Biochemist: Our target is RPABC1 from flowering plants, a subunit of DNA-directed RNA polymerases I, II and III.

Its sequence, possibly a single domain, is: MASDGDNKRLFRVRRTVLQMLGDRGYSVKDEEIKMKLGNATNGIFVLQKALTGPARTEVAQSKKYHLEVFQEGELLVNITEHHLVPKHELLSDEEKKELLQKYTAHETQLPRIQLTDPVARYYGMKRGQVVKITRQSEVAGEYVTYRYVM

The starting nanobody is: QVQLVESGGGLVQPGGSLRLSCAASGFTSSIAIMAWFRQAPGKEREGVSWLDLEDGRTTYVDSVKDRFTISRHNANNTVYLQMNMLKPEDTAIYYCAAGTYDYPSPFPSAYEYWGQGTQVTVSS

This is the structural model for those sequences.
């Protein structure tokens, strides 16, 4: 039996998960999202409590599955809607190649974003991807930077 | 190892001022941003102010804008938070944080290094 406060919390978590999946490019409905994630190698778990150290290690070491674990608390709000969070857009592999060719650059010359960054986790970023960040400056207006996911 | 130690907290009357210090040791070139967070009793830790270590850009939450100033001494690893016109709602434990990605993330999980905190109490 869930209290009224528990129902509001679950609604907020569910809303954020749906927004997150939509922002990742999935076509989502209010219905059973798990059956629409493609093959069985990707999973998102939402837990009420943090994993133990050994369990975190086991999830991180999986080579067969890409498993993502979130606590409910971190999904109560959509972090990408915060006014201090700039726009992040993952580049496709083709866009990444075009970017590096245009600037005659290697990916190791880009500044980095860690897989543990809250925005990297929101978008399910993977090691080796490049993210485009669009920021606002009072002096320059809109400007773009890029970061390599590690 | 990066270590952060805050100091300068205390009890102050409304309208008063305090200057917090965050002394960093073990700093590496990968640290790109330093920030102040605060946690009032019964509330979540929240971001207050940010200093980009590469270009010196500062960011503030609206509730402290024009009252608080984040800065650093040029040649040292000390970051300051000058707090003026203090209000009772500024009462909190203030934490120094450091991270490797220089956008001013309001989320504590974006920061790898934290100090132990220093208490600021604003009491009429």

Where do they meet?

Structural biologist: The modelled site includes target loop residues Leu84, Val85 and Pro86, helical Ile79 and Pro118, and strands bearing Arg135 and Arg147. The nanobody reaches it with CDR3 and part of CDR2. However plausible they sound, all the structures and binding effects here are computed, not measured.

Biochemist: Taking that nanobody as the template, what about Tyr101 to Arg with Pro104 to Leu, in CDR3?

Structural biologist: The pair is predicted to impair binding severely. Tyr101 hydrogen-bonds to target His88 and rests against Ile113 and Arg147, while Pro104 grazes target Leu84. The mutant has no reliable placement, so repulsion between the arginines is only a guess.

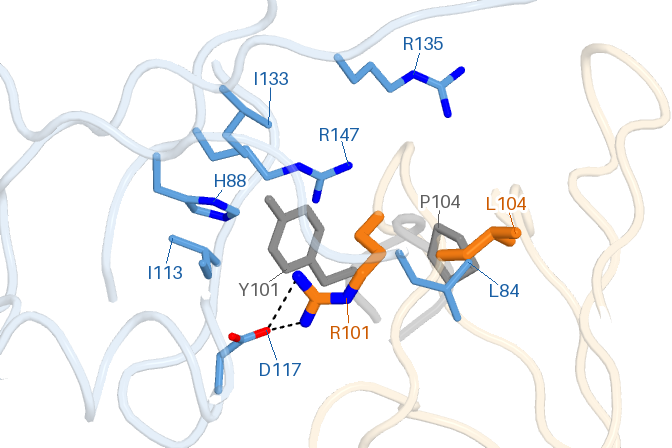
Tyr101 to Arg and Pro104 to Leu, with old side chains gray, new ones orange, and target residues including Leu84, His88 and Arg147 blue. These views use one predicted model apiece and draw its polar contacts as dashes; only those that persist from model to model count as bonds in the text.

Biochemist: And Thr100 to Ser with Tyr101 to Thr?

Structural biologist: This mutant is predicted to improve binding and becomes the template. The tyrosine's contacts go, but Ser100 gains a backbone hydrogen bond with target Arg147. The nanobody's Asp102 trades its salt bridge to target Arg135 for a backbone hydrogen bond, and also bonds to target Thr145. Smaller side chains may let the loop settle against the strands.

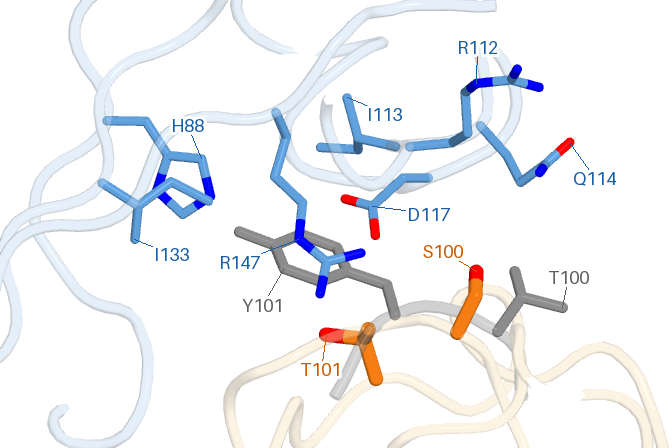
Tyr101 to Thr and Thr100 to Ser, beside target His88, Arg112 and Arg147.

Biochemist: How about Arg57 to Tyr in CDR2, with Tyr103 to Asn and Pro104 to Phe?

Structural biologist: Together they are predicted to impair binding greatly. Replacing Arg57 removes a positive charge near target Arg135, but the mutant also loses the ring lying against target Pro86, His88 and Arg135. No trustworthy complex emerges to separate the effects.

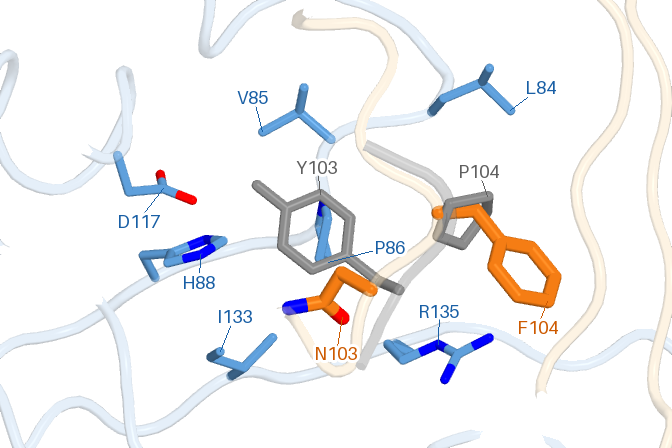
Tyr103 to Asn and Pro104 to Phe, overlaid on the template's pose near target Pro86, His88 and Arg135.

Biochemist: What does Asp102 to Gly do alone?

Structural biologist: It is predicted to improve binding, and joins the template. Aspartate's salt bridge to target Arg147 and hydrogen bonds to Arg135 and Thr145 give way to faint contacts. That doesn't explain the gain, though glycine may relieve backbone strain.

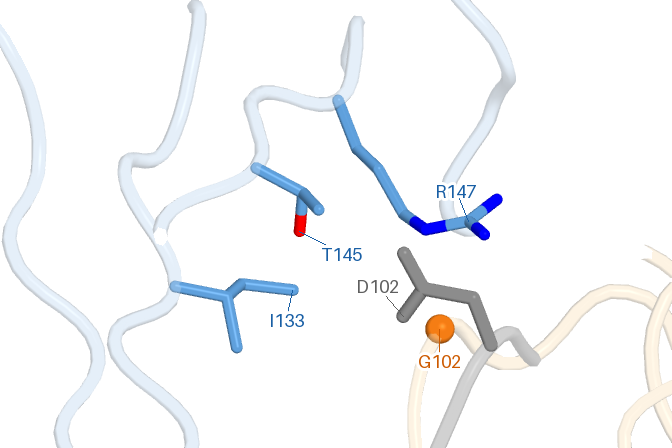
Asp102 to Gly, beside target Ile133, Thr145 and Arg147.

Biochemist: And Tyr103 to Thr?

Structural biologist: That is predicted to impair binding sharply. The tyrosine lies across target Val85, Pro86 and His88, and without it the nanobody's position is uncertain. A short, branched threonine probably cannot cover that surface.

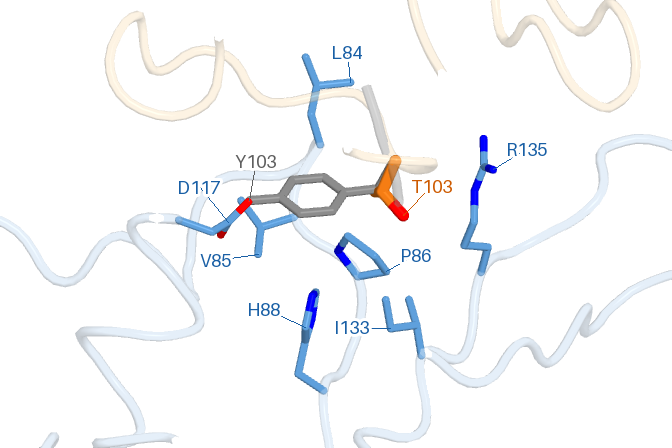
Tyr103 to Thr, overlaid on the template's pose near target Val85, Pro86 and His88.

Biochemist: What about Thr101 to Arg?

Structural biologist: This single mutation is predicted to impair binding severely. Thr101 only brushes target Asp117 and Arg147, yet arginine leaves no dependable arrangement. Since bulky tyrosine fits here in the starting design, positive charge near target Arg147 seems a likelier cause than size alone.

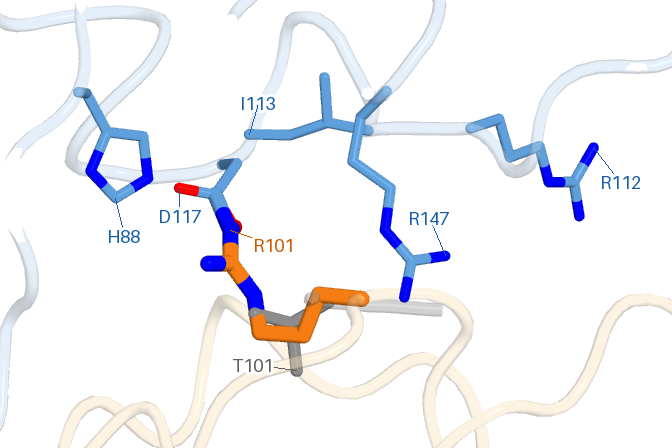
Thr101 to Arg, beside target Arg112, Asp117 and Arg147.

Biochemist: Suppose Ala32 to Ser, in CDR1, accompanies Thr101 to Ser and Tyr103 to Thr?

Structural biologist: The combination is predicted to impair binding greatly, with no convincing complex. Ala32 and Thr101 have only glancing contact with target Arg147. Losing the Tyr103 ring could suffice, given its effect alone, so the serines remain unjudged.

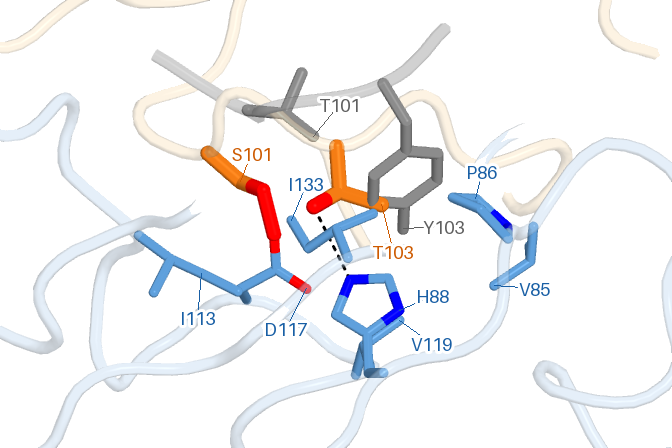
Tyr103 to Thr and Thr101 to Ser, near target Pro86, His88 and Asp117.

Biochemist: Further along CDR3, what of Pro106 to Glu with Ala110 to Leu?

Structural biologist: They are predicted to impair binding heavily. Pro106 nestles against target His82 and Leu84, and Ala110 skims target Asp117 and Pro118. The mutant's placement is unresolved; glutamate may sacrifice a rigid, nonpolar contact, or leucine may crowd its neighbours.

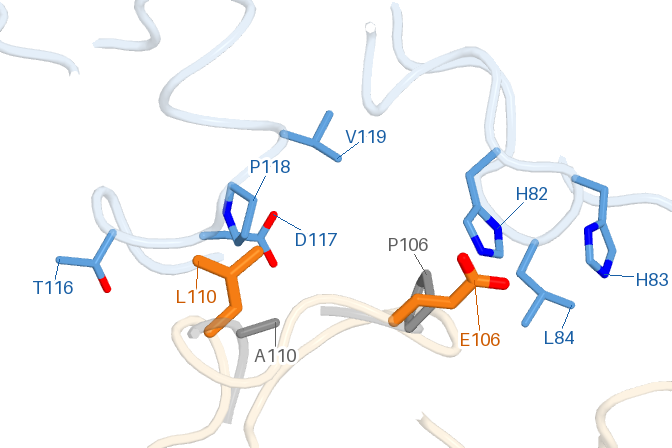
Pro106 to Glu and Ala110 to Leu, overlaid on the template's pose near target His82, Leu84 and Pro118.

Biochemist: And Gly102 to Asp with Glu112 to Asp?

Structural biologist: This pair is predicted to impair binding. Asp102 regains its salt bridge to target Arg147, but the nanobody's Asp52 loses one to target Arg135, and the shorter Asp112 scarcely reaches target Gln114. One charge pair may come at the expense of another.

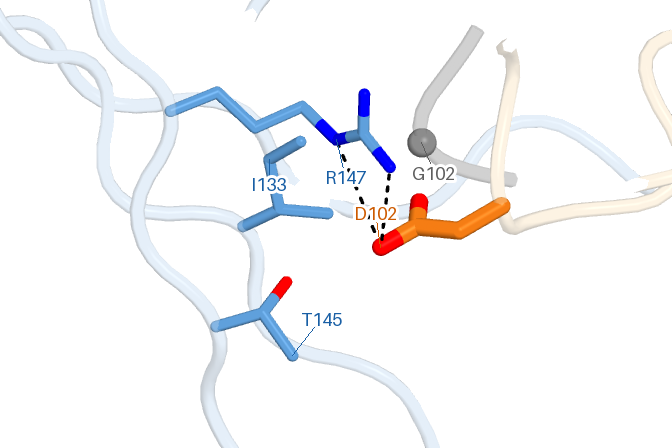
Gly102 to Asp, beside target Ile133, Thr145 and Arg147.

Biochemist: What happens with Asp52 to Trp, Pro104 to Ala and Ser109 to Lys?

Structural biologist: These are predicted to improve binding, and all three enter the template. In CDR2, Trp52 lies against target Arg135 in place of the salt bridge, plausibly a cation-pi interaction. Position 109 shifts from target Pro118 to Thr116, adding a backbone hydrogen bond, while Ala104 still grazes target Leu84. Elsewhere, Thr101 gains a backbone hydrogen bond with target Arg147, and Tyr103 bonds to target Asp117. This mutant alone cannot apportion the credit.

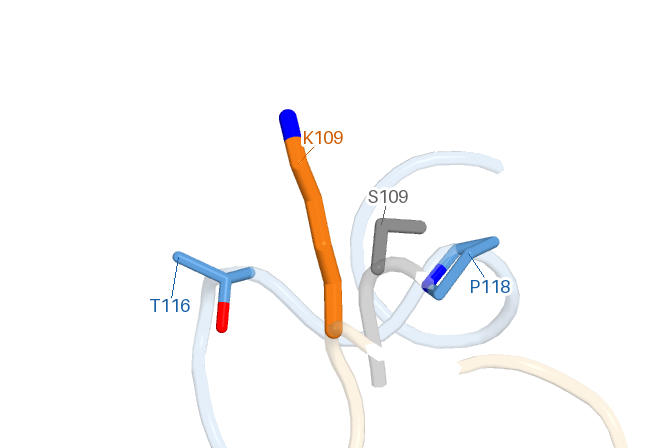
Ser109 to Lys, beside target Thr116 and Pro118.

Biochemist: Then Met34 to Val, Trp52 to Asp and Tyr111 to Phe?

Structural biologist: That set is predicted to impair binding. Asp52 restores the salt bridge to target Arg135, but Tyr103 loses its hold on target Asp117 and Val119. Nanobody positions 34 and 111 make no consistent target contact, though they could act indirectly.

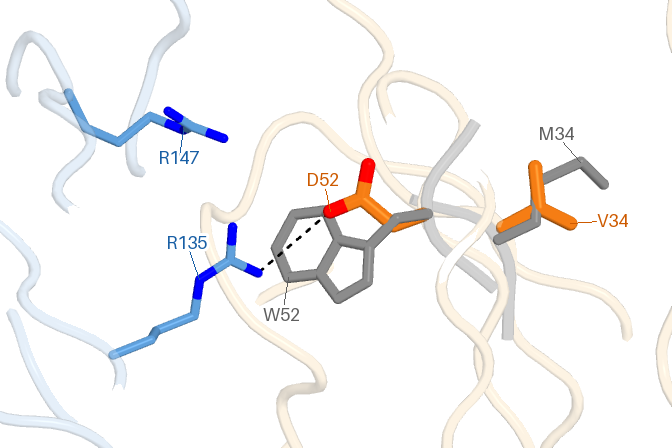
Trp52 to Asp and Met34 to Val, with target Arg135 and Arg147.

Biochemist: What about Trp52 to Asp with Ser105 to Pro and Lys109 to Glu?

Structural biologist: This mutant is predicted to impair binding severely, and cannot be placed reliably. It replaces the side chains resting on target Arg135 and Thr116. Ser105 has no lasting target contact, but proline might distort CDR3, and glutamate might repel target Asp117.

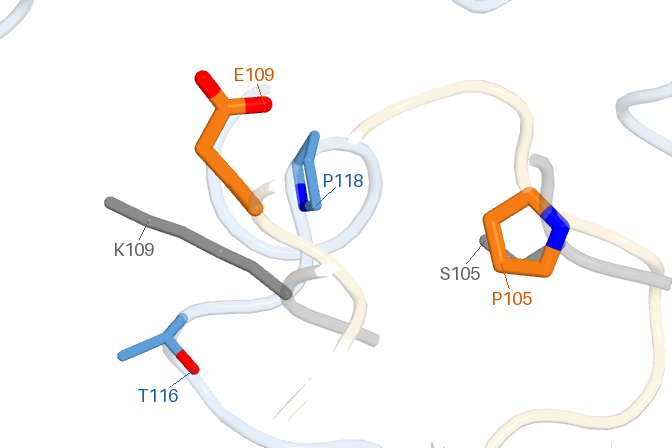
Lys109 to Glu and Ser105 to Pro, with target Thr116 and Pro118.

Biochemist: And Phe107 to Tyr with Lys109 to Gly?

Structural biologist: The two are predicted to impair binding greatly. Tyr107 keeps the contacts with target Ile79, Val85 and Pro118, even adding a hydrogen bond to Ile79's backbone. However, Gly109 loses the bond to target Thr116, Thr101 loses its bond to target Arg147, and Tyr103 packs less extensively. Either the hydroxyl or glycine's flexibility could unsettle the loop.

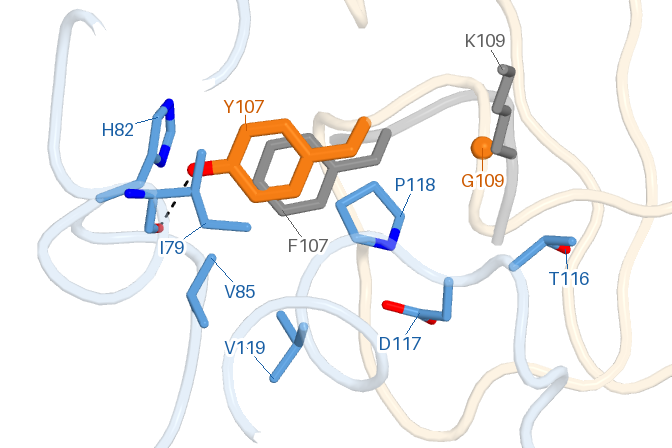
Phe107 to Tyr and Lys109 to Gly, near target Ile79, Val85, Thr116 and Pro118.

Biochemist: How do Trp52 to Asp, Thr59 to Ile and Tyr111 to Phe fare?

Structural biologist: They are predicted to leave binding essentially unchanged, so the template stays. Position 59 brushes target Leu84 either way, and Tyr103 loses contact with target Val119. The nanobody's Asp52 and Asp55 form salt bridges with target Arg135, and its Glu54 with target Arg147, perhaps compensating for the missing tryptophan.

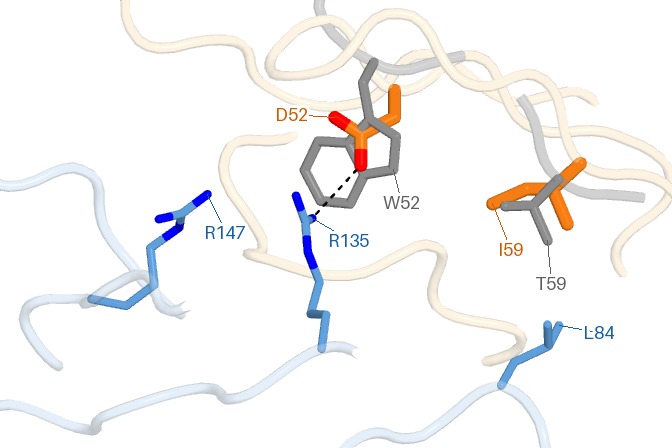
Trp52 to Asp and Thr59 to Ile, near target Leu84, Arg135 and Arg147.

Biochemist: What of Gly102 to Asp with Phe107 to Leu?

Structural biologist: That pairing is predicted to impair binding sharply, leaving no credible complex. Leucine may fill the patch at target Ile79, Val85 and Pro118 less well than phenylalanine, but aspartate at nanobody position 102 is already disfavoured, so both may contribute.

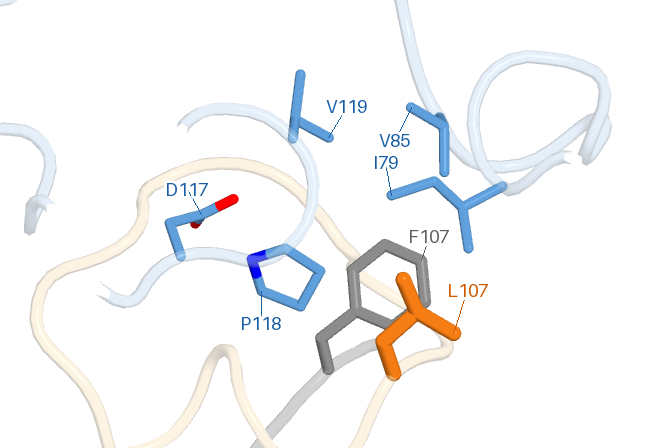
Phe107 to Leu, beside target Ile79, Val85 and Pro118.

Biochemist: And Trp52 to Gln by itself?

Structural biologist: It is predicted to impair binding greatly. Glutamine hardly meets target Arg135, the hydrogen bonds from Thr101 and Tyr103 disappear, and Lys109 sits near the like charge of target Arg121. Presumably glutamine suffers from offering neither tryptophan's broad face nor aspartate's charge.

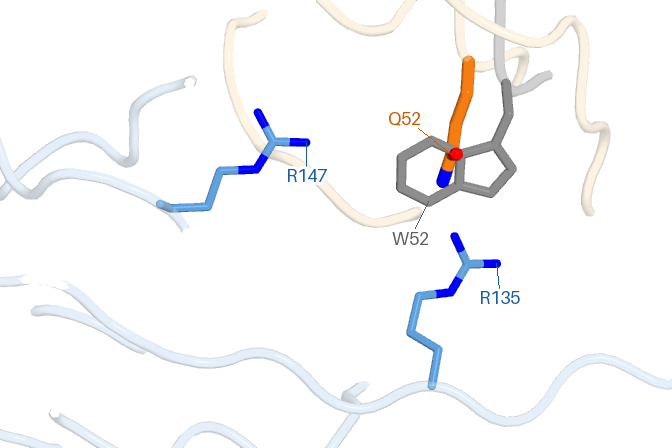
Trp52 to Gln, with target Arg135 and Arg147.

Biochemist: How about Trp52 to Arg with Tyr103 to Val?

Structural biologist: Together they are predicted to impair binding severely. With no dependable structure, I can only infer that arginine repels target Arg135, and that valine cannot replace the ring's spread over target Val85, Pro86, His88 and Val119 or its hydrogen bond to Asp117.

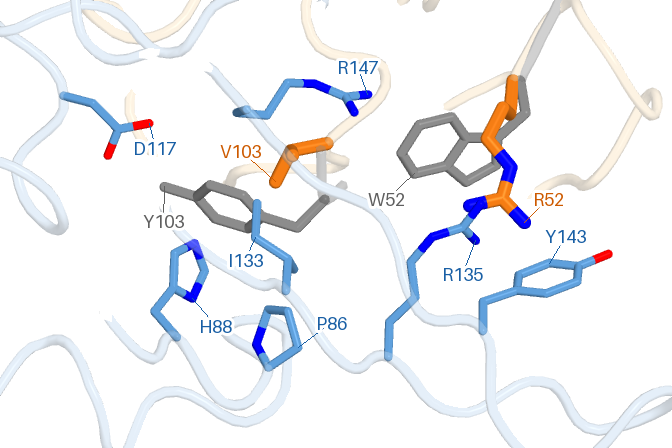
Tyr103 to Val and Trp52 to Arg, overlaid on the template's pose near target Pro86, Asp117 and Arg135.

Biochemist: And Ala104 to Leu?

Structural biologist: Leucine is predicted to impair binding heavily. Alanine merely grazes target Leu84, yet the mutant has no clear placement. Proline and alanine are both accommodated here, so space may be too tight for a larger side chain.

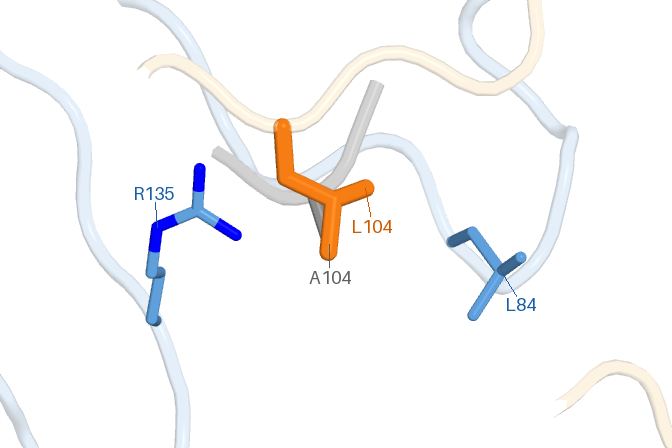
Ala104 to Leu, beside target Leu84 and Arg135.

Biochemist: Which design comes out best overall?

Structural biologist: The template carrying Asp52 to Trp, Thr100 to Ser, Tyr101 to Thr, Asp102 to Gly, Pro104 to Ala and Ser109 to Lys. Together these are predicted to improve binding greatly over the start, with moderate confidence in the modelled interface.

Its sequence is: QVQLVESGGGLVQPGGSLRLSCAASGFTSSIAIMAWFRQAPGKEREGVSWLWLEDGRTTYVDSVKDRFTISRHNANNTVYLQMNMLKPEDTAIYYCAAGSTGYASPFPKAYEYWGQGTQVTVSS

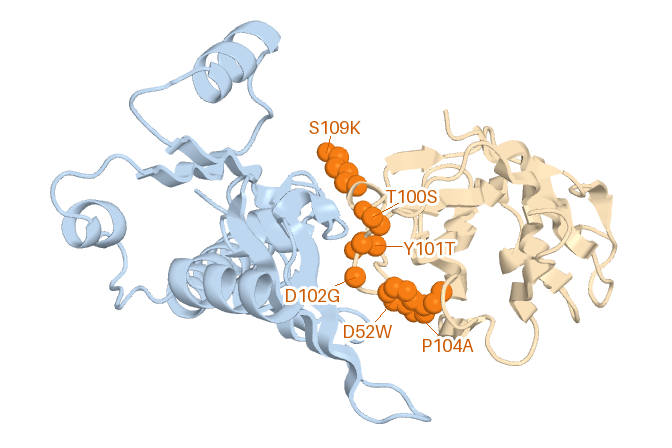
The whole final complex, with the target pale blue, the nanobody pale orange, and side chains that differ from the start as orange spheres.

Biochemist: So what does this target want from a binder?

Structural biologist: The predictions favour a CDR3 with two aromatic anchors: Tyr103 across target Val85, Pro86 and His88, bonding to Asp117, and Phe107 against target Ile79, Val85 and Pro118. The case for Tyr103 is firmer, since Phe107 never changes alone. The nanobody's Trp50 and Pro106 cover target Leu84, and its Lys109 meets target Thr116.

They also favour small residues around Tyr103: Ser100 and Thr101, making backbone hydrogen bonds with target Arg147, plus Gly102 and Ala104. Facing target Arg135, they favour tryptophan at nanobody position 52, although aspartate matches it in one combination where neighbouring acidic residues form salt bridges too.

They disfavour arginine at nanobody position 101, bulk at 104, glutamine at 52 and losing the ring at 103. An added salt bridge or hydrogen bond is no guarantee of better predicted binding, especially when contacts elsewhere are lost.